Designing a minibinder against a Chitinophaga cAMP-binding domain

The target is a cAMP-binding domain from Chitinophaga, of the kind found in CRP and in the regulatory subunits of cAMP-dependent protein kinases.

Target sequence: MEAFRHFLESFHPVPAEDWQLLSAGLSVSPVKEGAVLLREGKIARELYFICDGILRLVKRTPEGEDITMFFLKENKCAVVLDSFSQEIPSQYSLEAACDAMVIALRKDYLLRLYEEIPYLRSLVDSITQQGLLEKIHTRNAYMGLDATRRYQHFLEQEPDIVARVPLSDIASFLGITQQSLSRIRKNLHT

The binder is a 66-residue miniprotein with three helices.

Starting sequence: GPMTEQEVIDAFLKIYKEAPAKKRLEVLSQFFPILMAIAFSKTPEEREEALRKAQEALEEAKRKYQ

Predicted starting complex, target first:
Amino acid sequence: MEAFRHFLESFHPVPAEDWQLLSAGLSVSPVKEGAVLLREGKIARELYFICDGILRLVKRTPEGEDITMFFLKENKCAVVLDSFSQEIPSQYSLEAACDAMVIALRKDYLLRLYEEIPYLRSLVDSITQQGLLEKIHTRNAYMGLDATRRYQHFLEQEPDIVARVPLSDIASFLGITQQSLSRIRKNLHT
Amino acid sequence: GPMTEQEVIDAFLKIYKEAPAKKRLEVLSQFFPILMAIAFSKTPEEREEALRKAQEALEEAKRKYQ
């Protein structure tokens, strides 16, 4: 709870009375590695905040392969924005990449809070805009890199994710096979 | 000529900032898959197509939100 309040306050001060209203609608739950918080094809009705652990956004290819689009770690919000905003079926699944602790906020409660907390709509807009730009910049950093350099960049930028999630999830994020990733890691380790 | 990715982002942010406050999340959600398509393009041809579609979406958004 306190981590979420601090996260919000990085965008706008949150007086105690407003925090009481916000926190009344929050649910905190542990989730196990592999748990599906939102399944592809369902409508996203909750926004999540990650207190501990790592989630991943997953898309299934026509061939049936799962591709990790992004990892999301502690102190980030997680939402499939178009599904949440427009109430349409999600093109992605949201899954726990390791054991995690998340805070959930339902959309219907958030909409009611917009009527009671004047700055909240602008605050949510800022959080979601920043999150979108971060995802674009993350992916652009990998453009043009070969497999070894993609892994080196990932290790340099996200060493804590490397230590905490399955190798197969990392391989799918990098767009390489797990066997290739295992070989790259071996070669770099020696 | 065709827009660069940065020109698309800048035009999107302008529409976002000028949109009515109640519509801003809708604007972000409309552009999320478009910007992801650019970021995940694998070939120059896919990138050109993604940028063309983004330009069309920007023109539609100008009519809808401005």

The site follows a helical stretch of the target where hydrophobic Leu132 and Ile136 lie among the polar residues Thr128, Gln129, Lys135, Arg139 and Asn140. Another helical segment supplies Leu81, Asp82, Ser85 and Gln86, and a strand adds Met69 and Phe70.

All structures and changes in binding here come from computation, not measurement. Each candidate is built on and compared with the baseline, the best design so far.

1. Q: Binder Phe40, in helix 2, rests against target Met69, Phe70 and Arg139. What does F40H do? A: The substitution is predicted to be tolerated, with no gain, so Phe40 stays. His40 only grazes target Ile67 and Met69, and the binder shifts. Helix 1 trades some contacts for new ones around target Asn140 and Met143, which may offset the lost packing.

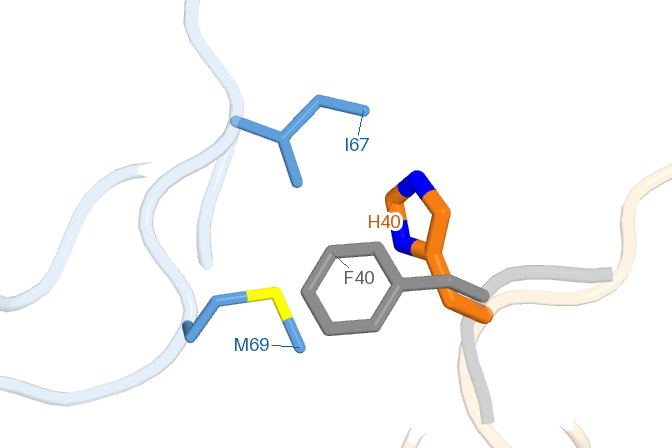
F40H near target Ile67 and Met69 (blue), with the old side chain gray, the new one orange and the old binder laid onto the new pose. These views use one predicted model apiece and draw its polar contacts as dashes; the text goes by what most predictions agree on, which may be fewer bonds.

2. Q: Binder Glu5, in helix 1, hydrogen-bonds to target Asn140. How does E5L fare? A: It is expected to enhance affinity greatly and becomes the baseline. Leu5 lies against target Ile136 and Asn140, while binder Arg47 takes over hydrogen bonding to Asn140. Covering hydrophobic Ile136 with leucine probably outweighs the contacts lost elsewhere, with target Gln86 and Lys135.

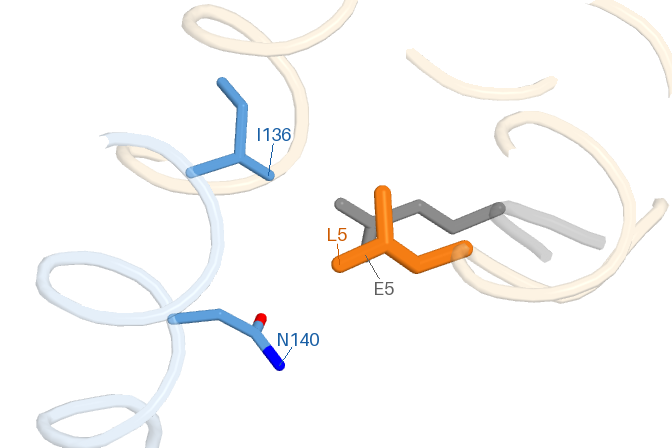
E5L beside target Ile136 and Asn140.

3. Q: Binder Leu13, in helix 1, touches target Gln129 and Leu133. What comes of L13M? A: Predicted affinity is about the same, and Leu13 is kept. Methionine retains the Gln129 contact but not the one with Leu133, suggesting that the latter contributes little.

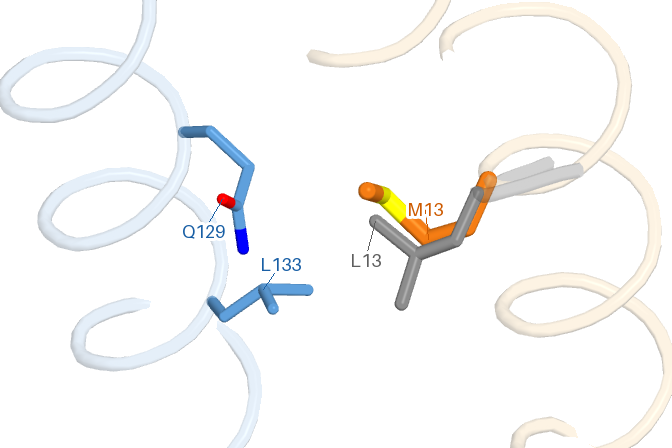
L13M with target Gln129 and Leu133.

4. Q: Binder Phe32, in helix 2, lies against target Leu132 and Lys135. What happens with F32E? A: This candidate is predicted to be advantageous and is carried forward. Glu32 contacts target Leu81 and Leu132, and binder Met36 regains its contact with Lys135. The acid sits close to the like-charged target Asp82, but attraction to nearby Lys135 may more than compensate.

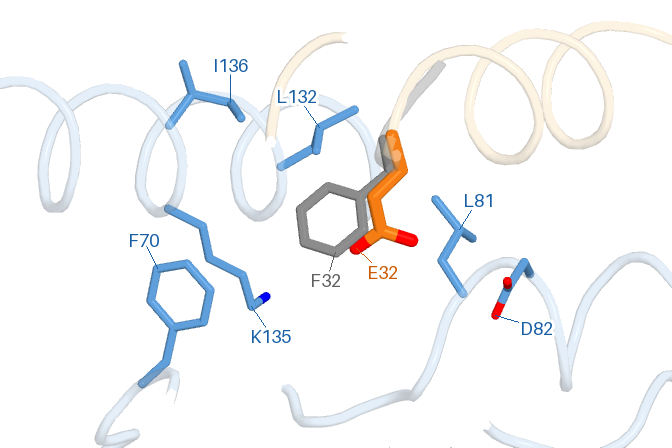
F32E among target Leu81, Asp82, Leu132 and Lys135.

5. Q: In helix 2, binder Ala39 touches target Ile136 and Asn140, while Phe40 covers target Met69, Phe70 and Arg139. How does A39Y+F40D compare? A: The pair is predicted to be severely damaging. Tyr39 hydrogen-bonds to Asn140 and Asp40 forms salt bridges with target Lys59 and Arg139, but binder Leu5 loses its packing. Tyrosine may crowd out Leu5, or the loss of the Phe40 ring may matter; the effects cannot be separated.

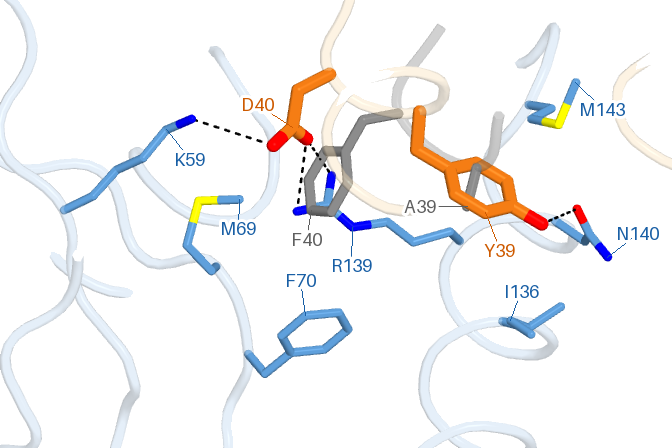
A39Y+F40D with target Lys59, Met69, Phe70, Ile136, Arg139 and Asn140.

6. Q: Binder Leu25, in helix 2, sits among target Leu81, Ser85 and Thr128. What is the effect of L25Y? A: It is expected to reduce affinity sharply. Tyr25 still meets Leu81 and Ser85 but loses Thr128. A long, flat ring probably fits this spot less well than branched leucine.

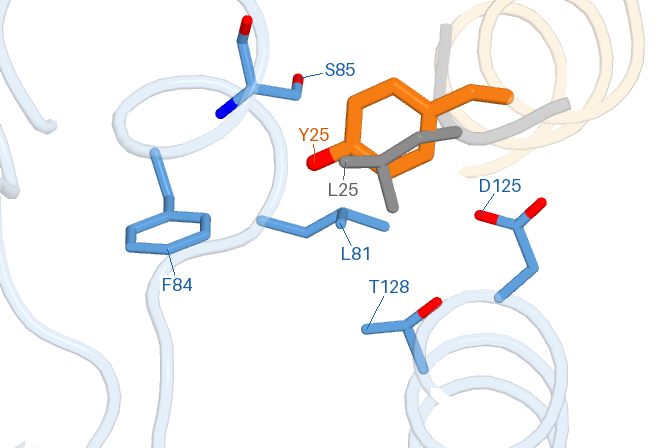
L25Y near target Leu81, Ser85 and Thr128.

7. Q: Binder Leu35, in helix 2, contacts target Ile136, and Arg47, in helix 3, hydrogen-bonds to target Asn140 and touches Met143. What follows from L35E+R47Q? A: The prediction is that it is very damaging. The binder shifts, with Glu35 against target Leu132 and Lys135 and Gln47 keeping only Met143. Placing a charge on hydrophobic surface and losing the hydrogen bond could both contribute.

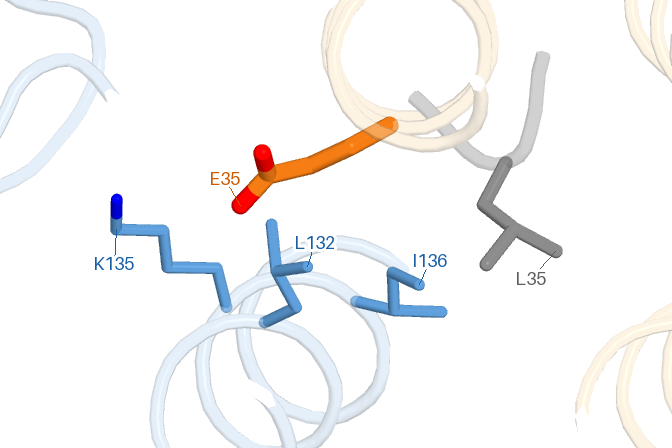
L35E with target Leu132, Lys135 and Ile136.

8. Q: Binder Glu32 touches target Leu81 and Leu132, close to Asp82. What does the charge reversal E32K do? A: It is expected to reduce affinity greatly, although Lys32 forms a salt bridge with Asp82 and keeps Leu132. The contacts do not readily explain this; repulsion from target Lys135 is one possibility.

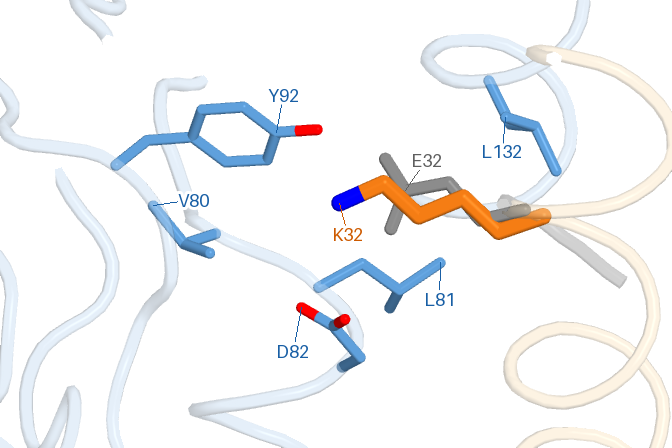
E32K beside target Leu81, Asp82 and Leu132.

9. Q: Binder Glu32 meets target Leu81 and Leu132, and binder Ala39 meets Ile136 and Asn140. How does E32Q+A39S fare? A: This candidate is predicted to be strongly damaging. Gln32 keeps only Leu132, while Ser39 hydrogen-bonds to the Ile136 backbone and touches target Arg139. A preference for negative charge at position 32 would fit, though the serine may share responsibility.

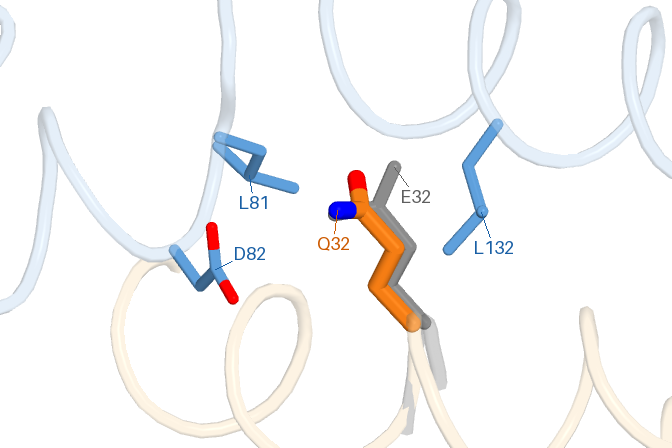
E32Q with target Leu81, Asp82 and Leu132.

10. Q: In helix 1, binder Gln6 grazes target His137, and Tyr16 contacts target Gln129 and hydrogen-bonds to the backbone of Asp125. What about Q6N+Y16E? A: The pair is predicted to be tolerated, leaving the baseline unchanged. Asn6 remains peripheral, and Glu16 hydrogen-bonds to Gln129, perhaps replacing one polar contact with another of similar value.

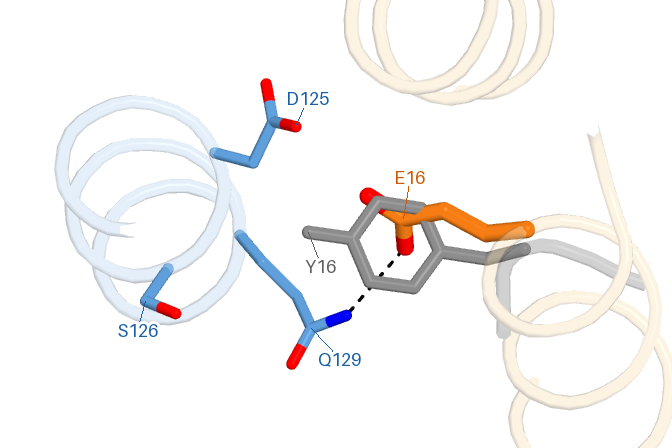
Y16E near target Asp125, Ser126 and Gln129.

11. Q: Binder Arg47 reaches from helix 3 to target Asn140 and Met143. What happens with R47T? A: The substitution is expected to reduce affinity. Thr47 has no lasting contact with the target, probably because it is too short to span the gap that arginine crosses.

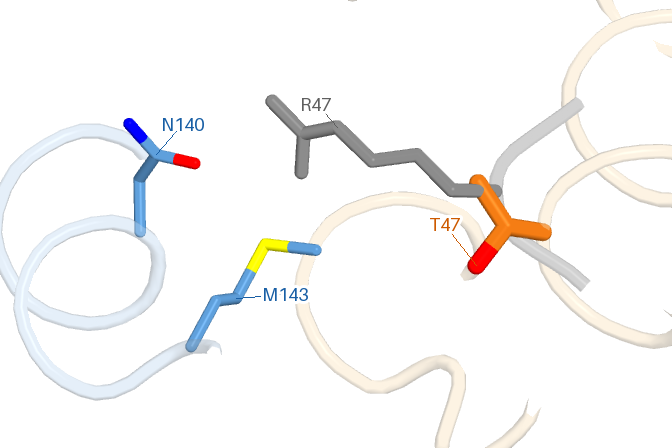
R47T with target Asn140 and Met143.

12. Q: Binder Phe12, in helix 1, brushes target Leu132 and Leu133, while Ser29, in helix 2, contacts target Leu81 and Asp82 and hydrogen-bonds to Gln86. What does F12V+S29A do? A: It is predicted to be advantageous, and both substitutions join the baseline. Val12 makes no consistent target contact, Ala29 keeps Leu81 and Asp82, and binder Tyr16 and Leu28 gain packing against target Asp125 and Leu132, respectively. Smaller side chains may let their neighbours settle better, but neither substitution can be credited alone.

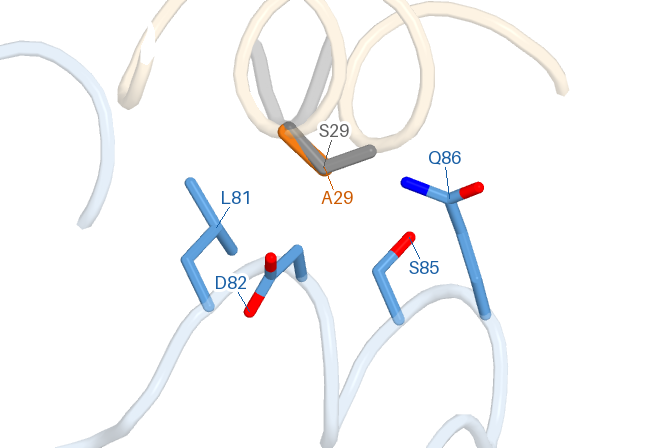
S29A among target Leu81, Asp82, Ser85 and Gln86.

13. Q: Binder Leu28, in helix 2, now rests on target Thr128, Gln129 and Leu132. How does L28E compare? A: It is predicted to be highly damaging. Glu28 hydrogen-bonds to Thr128 and the Gln129 backbone but loses Leu132. Those bonds probably cannot repay the cost of taking a charge out of water and giving up hydrophobic packing.

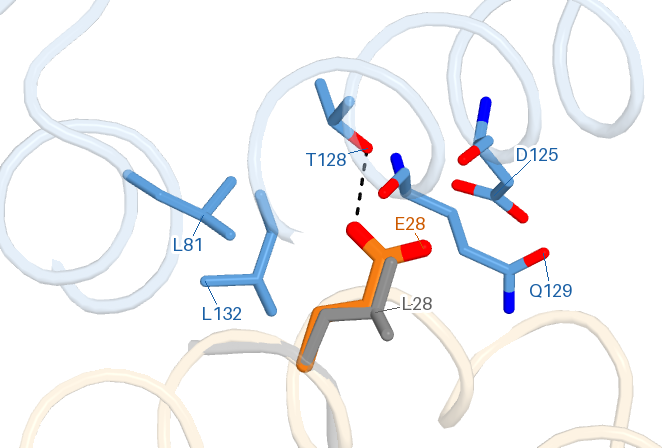
L28E beside target Thr128, Gln129 and Leu132.

14. Q: In helix 2, binder Arg24 just reaches target Asp125, and Leu35 contacts target Ile136. What comes of R24H+L35F? A: Together they are expected to reduce affinity. His24 hydrogen-bonds to Asp125 and Phe35 adds target Leu132, but binder Tyr16 and Ala39 lose packing. Either new ring may be disturbing the surrounding fit.

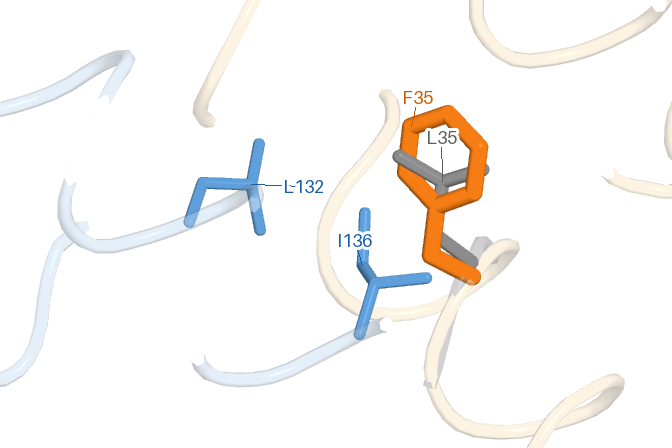
L35F with target Leu132 and Ile136.

15. Q: With binder Arg24 lightly touching target Asp125, what is the effect of R24K? A: The change is predicted to be neutral and is not kept. Lys24 makes the same marginal contact, so the two positive side chains appear interchangeable here.

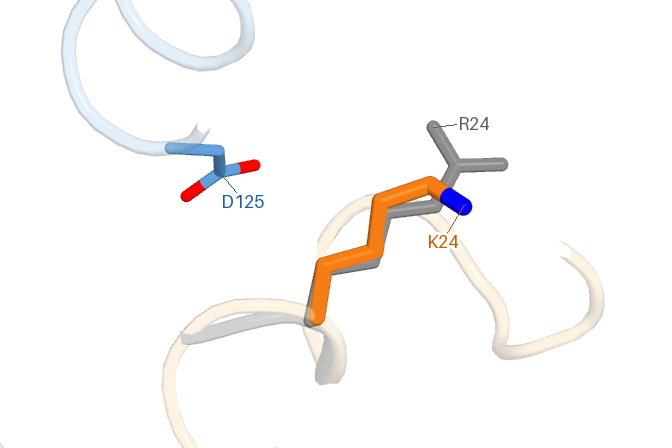
R24K near target Asp125.

16. Q: Binder Leu25 contacts target Leu81, Ser85 and Thr128. How does L25Q fare? A: It is predicted to be damaging. Like tyrosine, glutamine keeps Leu81 and Ser85 but loses Thr128. A new hydrogen bond from binder Glu32 to the backbone of target Asp82 apparently does not make up for leucine's nonpolar fit.

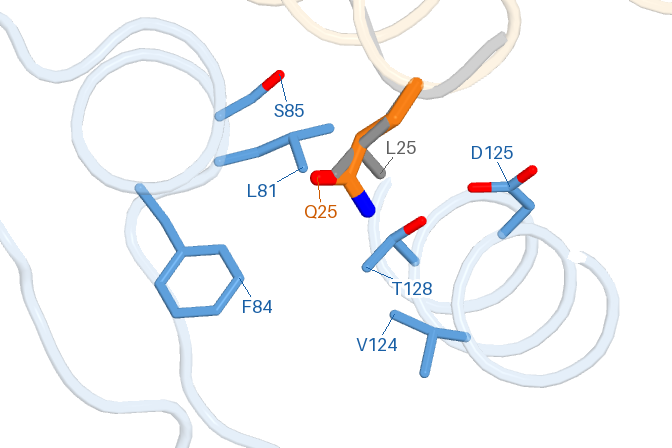
L25Q among target Leu81, Ser85 and Thr128.

17. Q: Binder Leu58, in helix 3, has no stable contact with the target. What does L58V do? A: It is predicted to be tolerated, and the baseline stands. Val58 also lies away from the target, which likely explains the lack of effect.

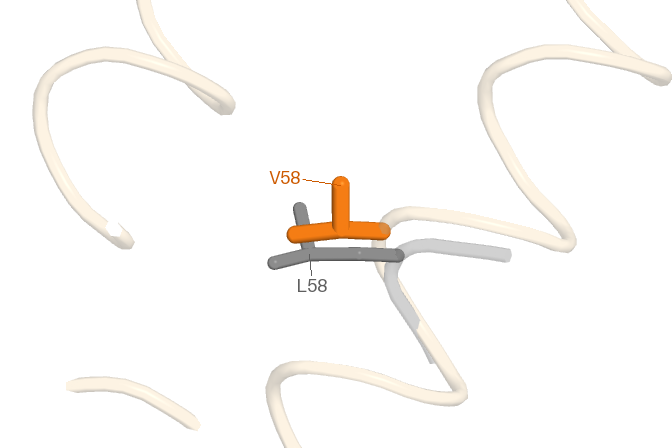
L58V, with no target residue close enough to draw.

18. Q: In the current baseline, binder Glu32 touches target Leu132 and forms a salt bridge with Lys135, while Met36, a turn along helix 2, contacts target Phe70, Lys135 and Ile136. What happens with E32R+M36S? A: The pair is expected to reduce affinity drastically. The binder cannot be placed reliably, so its new contacts are unknown. Charge reversal near Lys135 and the loss of methionine's packing are both plausible causes.

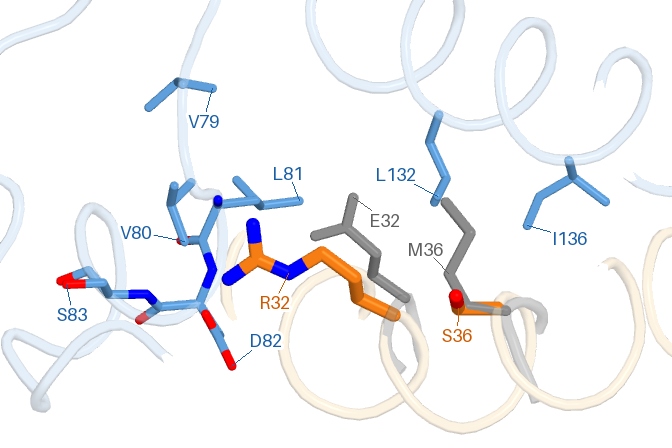
E32R+M36S laid onto the earlier design's pose, near target Leu81, Asp82, Leu132 and Ile136.

The best design overall is candidate 12, which carries E5L+F12V+S29A+F32E. It is predicted to bind far better than the starting design, and its interface is modelled with confidence.

Final sequence: GPMTLQEVIDAVLKIYKEAPAKKRLEVLAQFEPILMAIAFSKTPEEREEALRKAQEALEEAKRKYQ

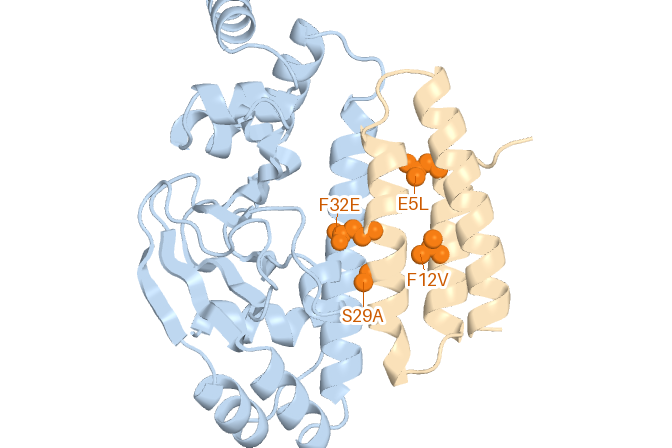
The final complex, with the target pale blue, the binder pale orange and the side chains of E5L+F12V+S29A+F32E as orange spheres.

The predictions favor a binder whose helix 2 presents a largely hydrophobic face. Binder Leu25, Leu28 and Leu35 cover target Leu81, Thr128, Leu132 and Ile136, with the clearest evidence for leucine at positions 25 and 28. Binder Met36 and Phe40 extend this face to the target's strand, although histidine is tolerated at 40. Position 32 is the exception: glutamate, modelled in a salt bridge with target Lys135, does best among the residues tried.

On the flanking helices, the predictions favor leucine at binder position 5, against target Ile136, and a long hydrogen-bond donor, arginine, at 47 to reach target Asn140. The smaller binder residues Val12 and Ala29 are favored as a pair, while positions 6, 13, 16, 24 and 58 allow some variation.

The changes predicted to be worth avoiding are a bulky or polar residue at binder position 25, an acid at 28, a positive charge at 32 and a short side chain at 47. Replacing Leu35, Met36 or Ala39 also looks risky, though each is changed only alongside another substitution. Across these candidates, a new hydrogen bond or salt bridge seldom makes up for lost hydrophobic packing.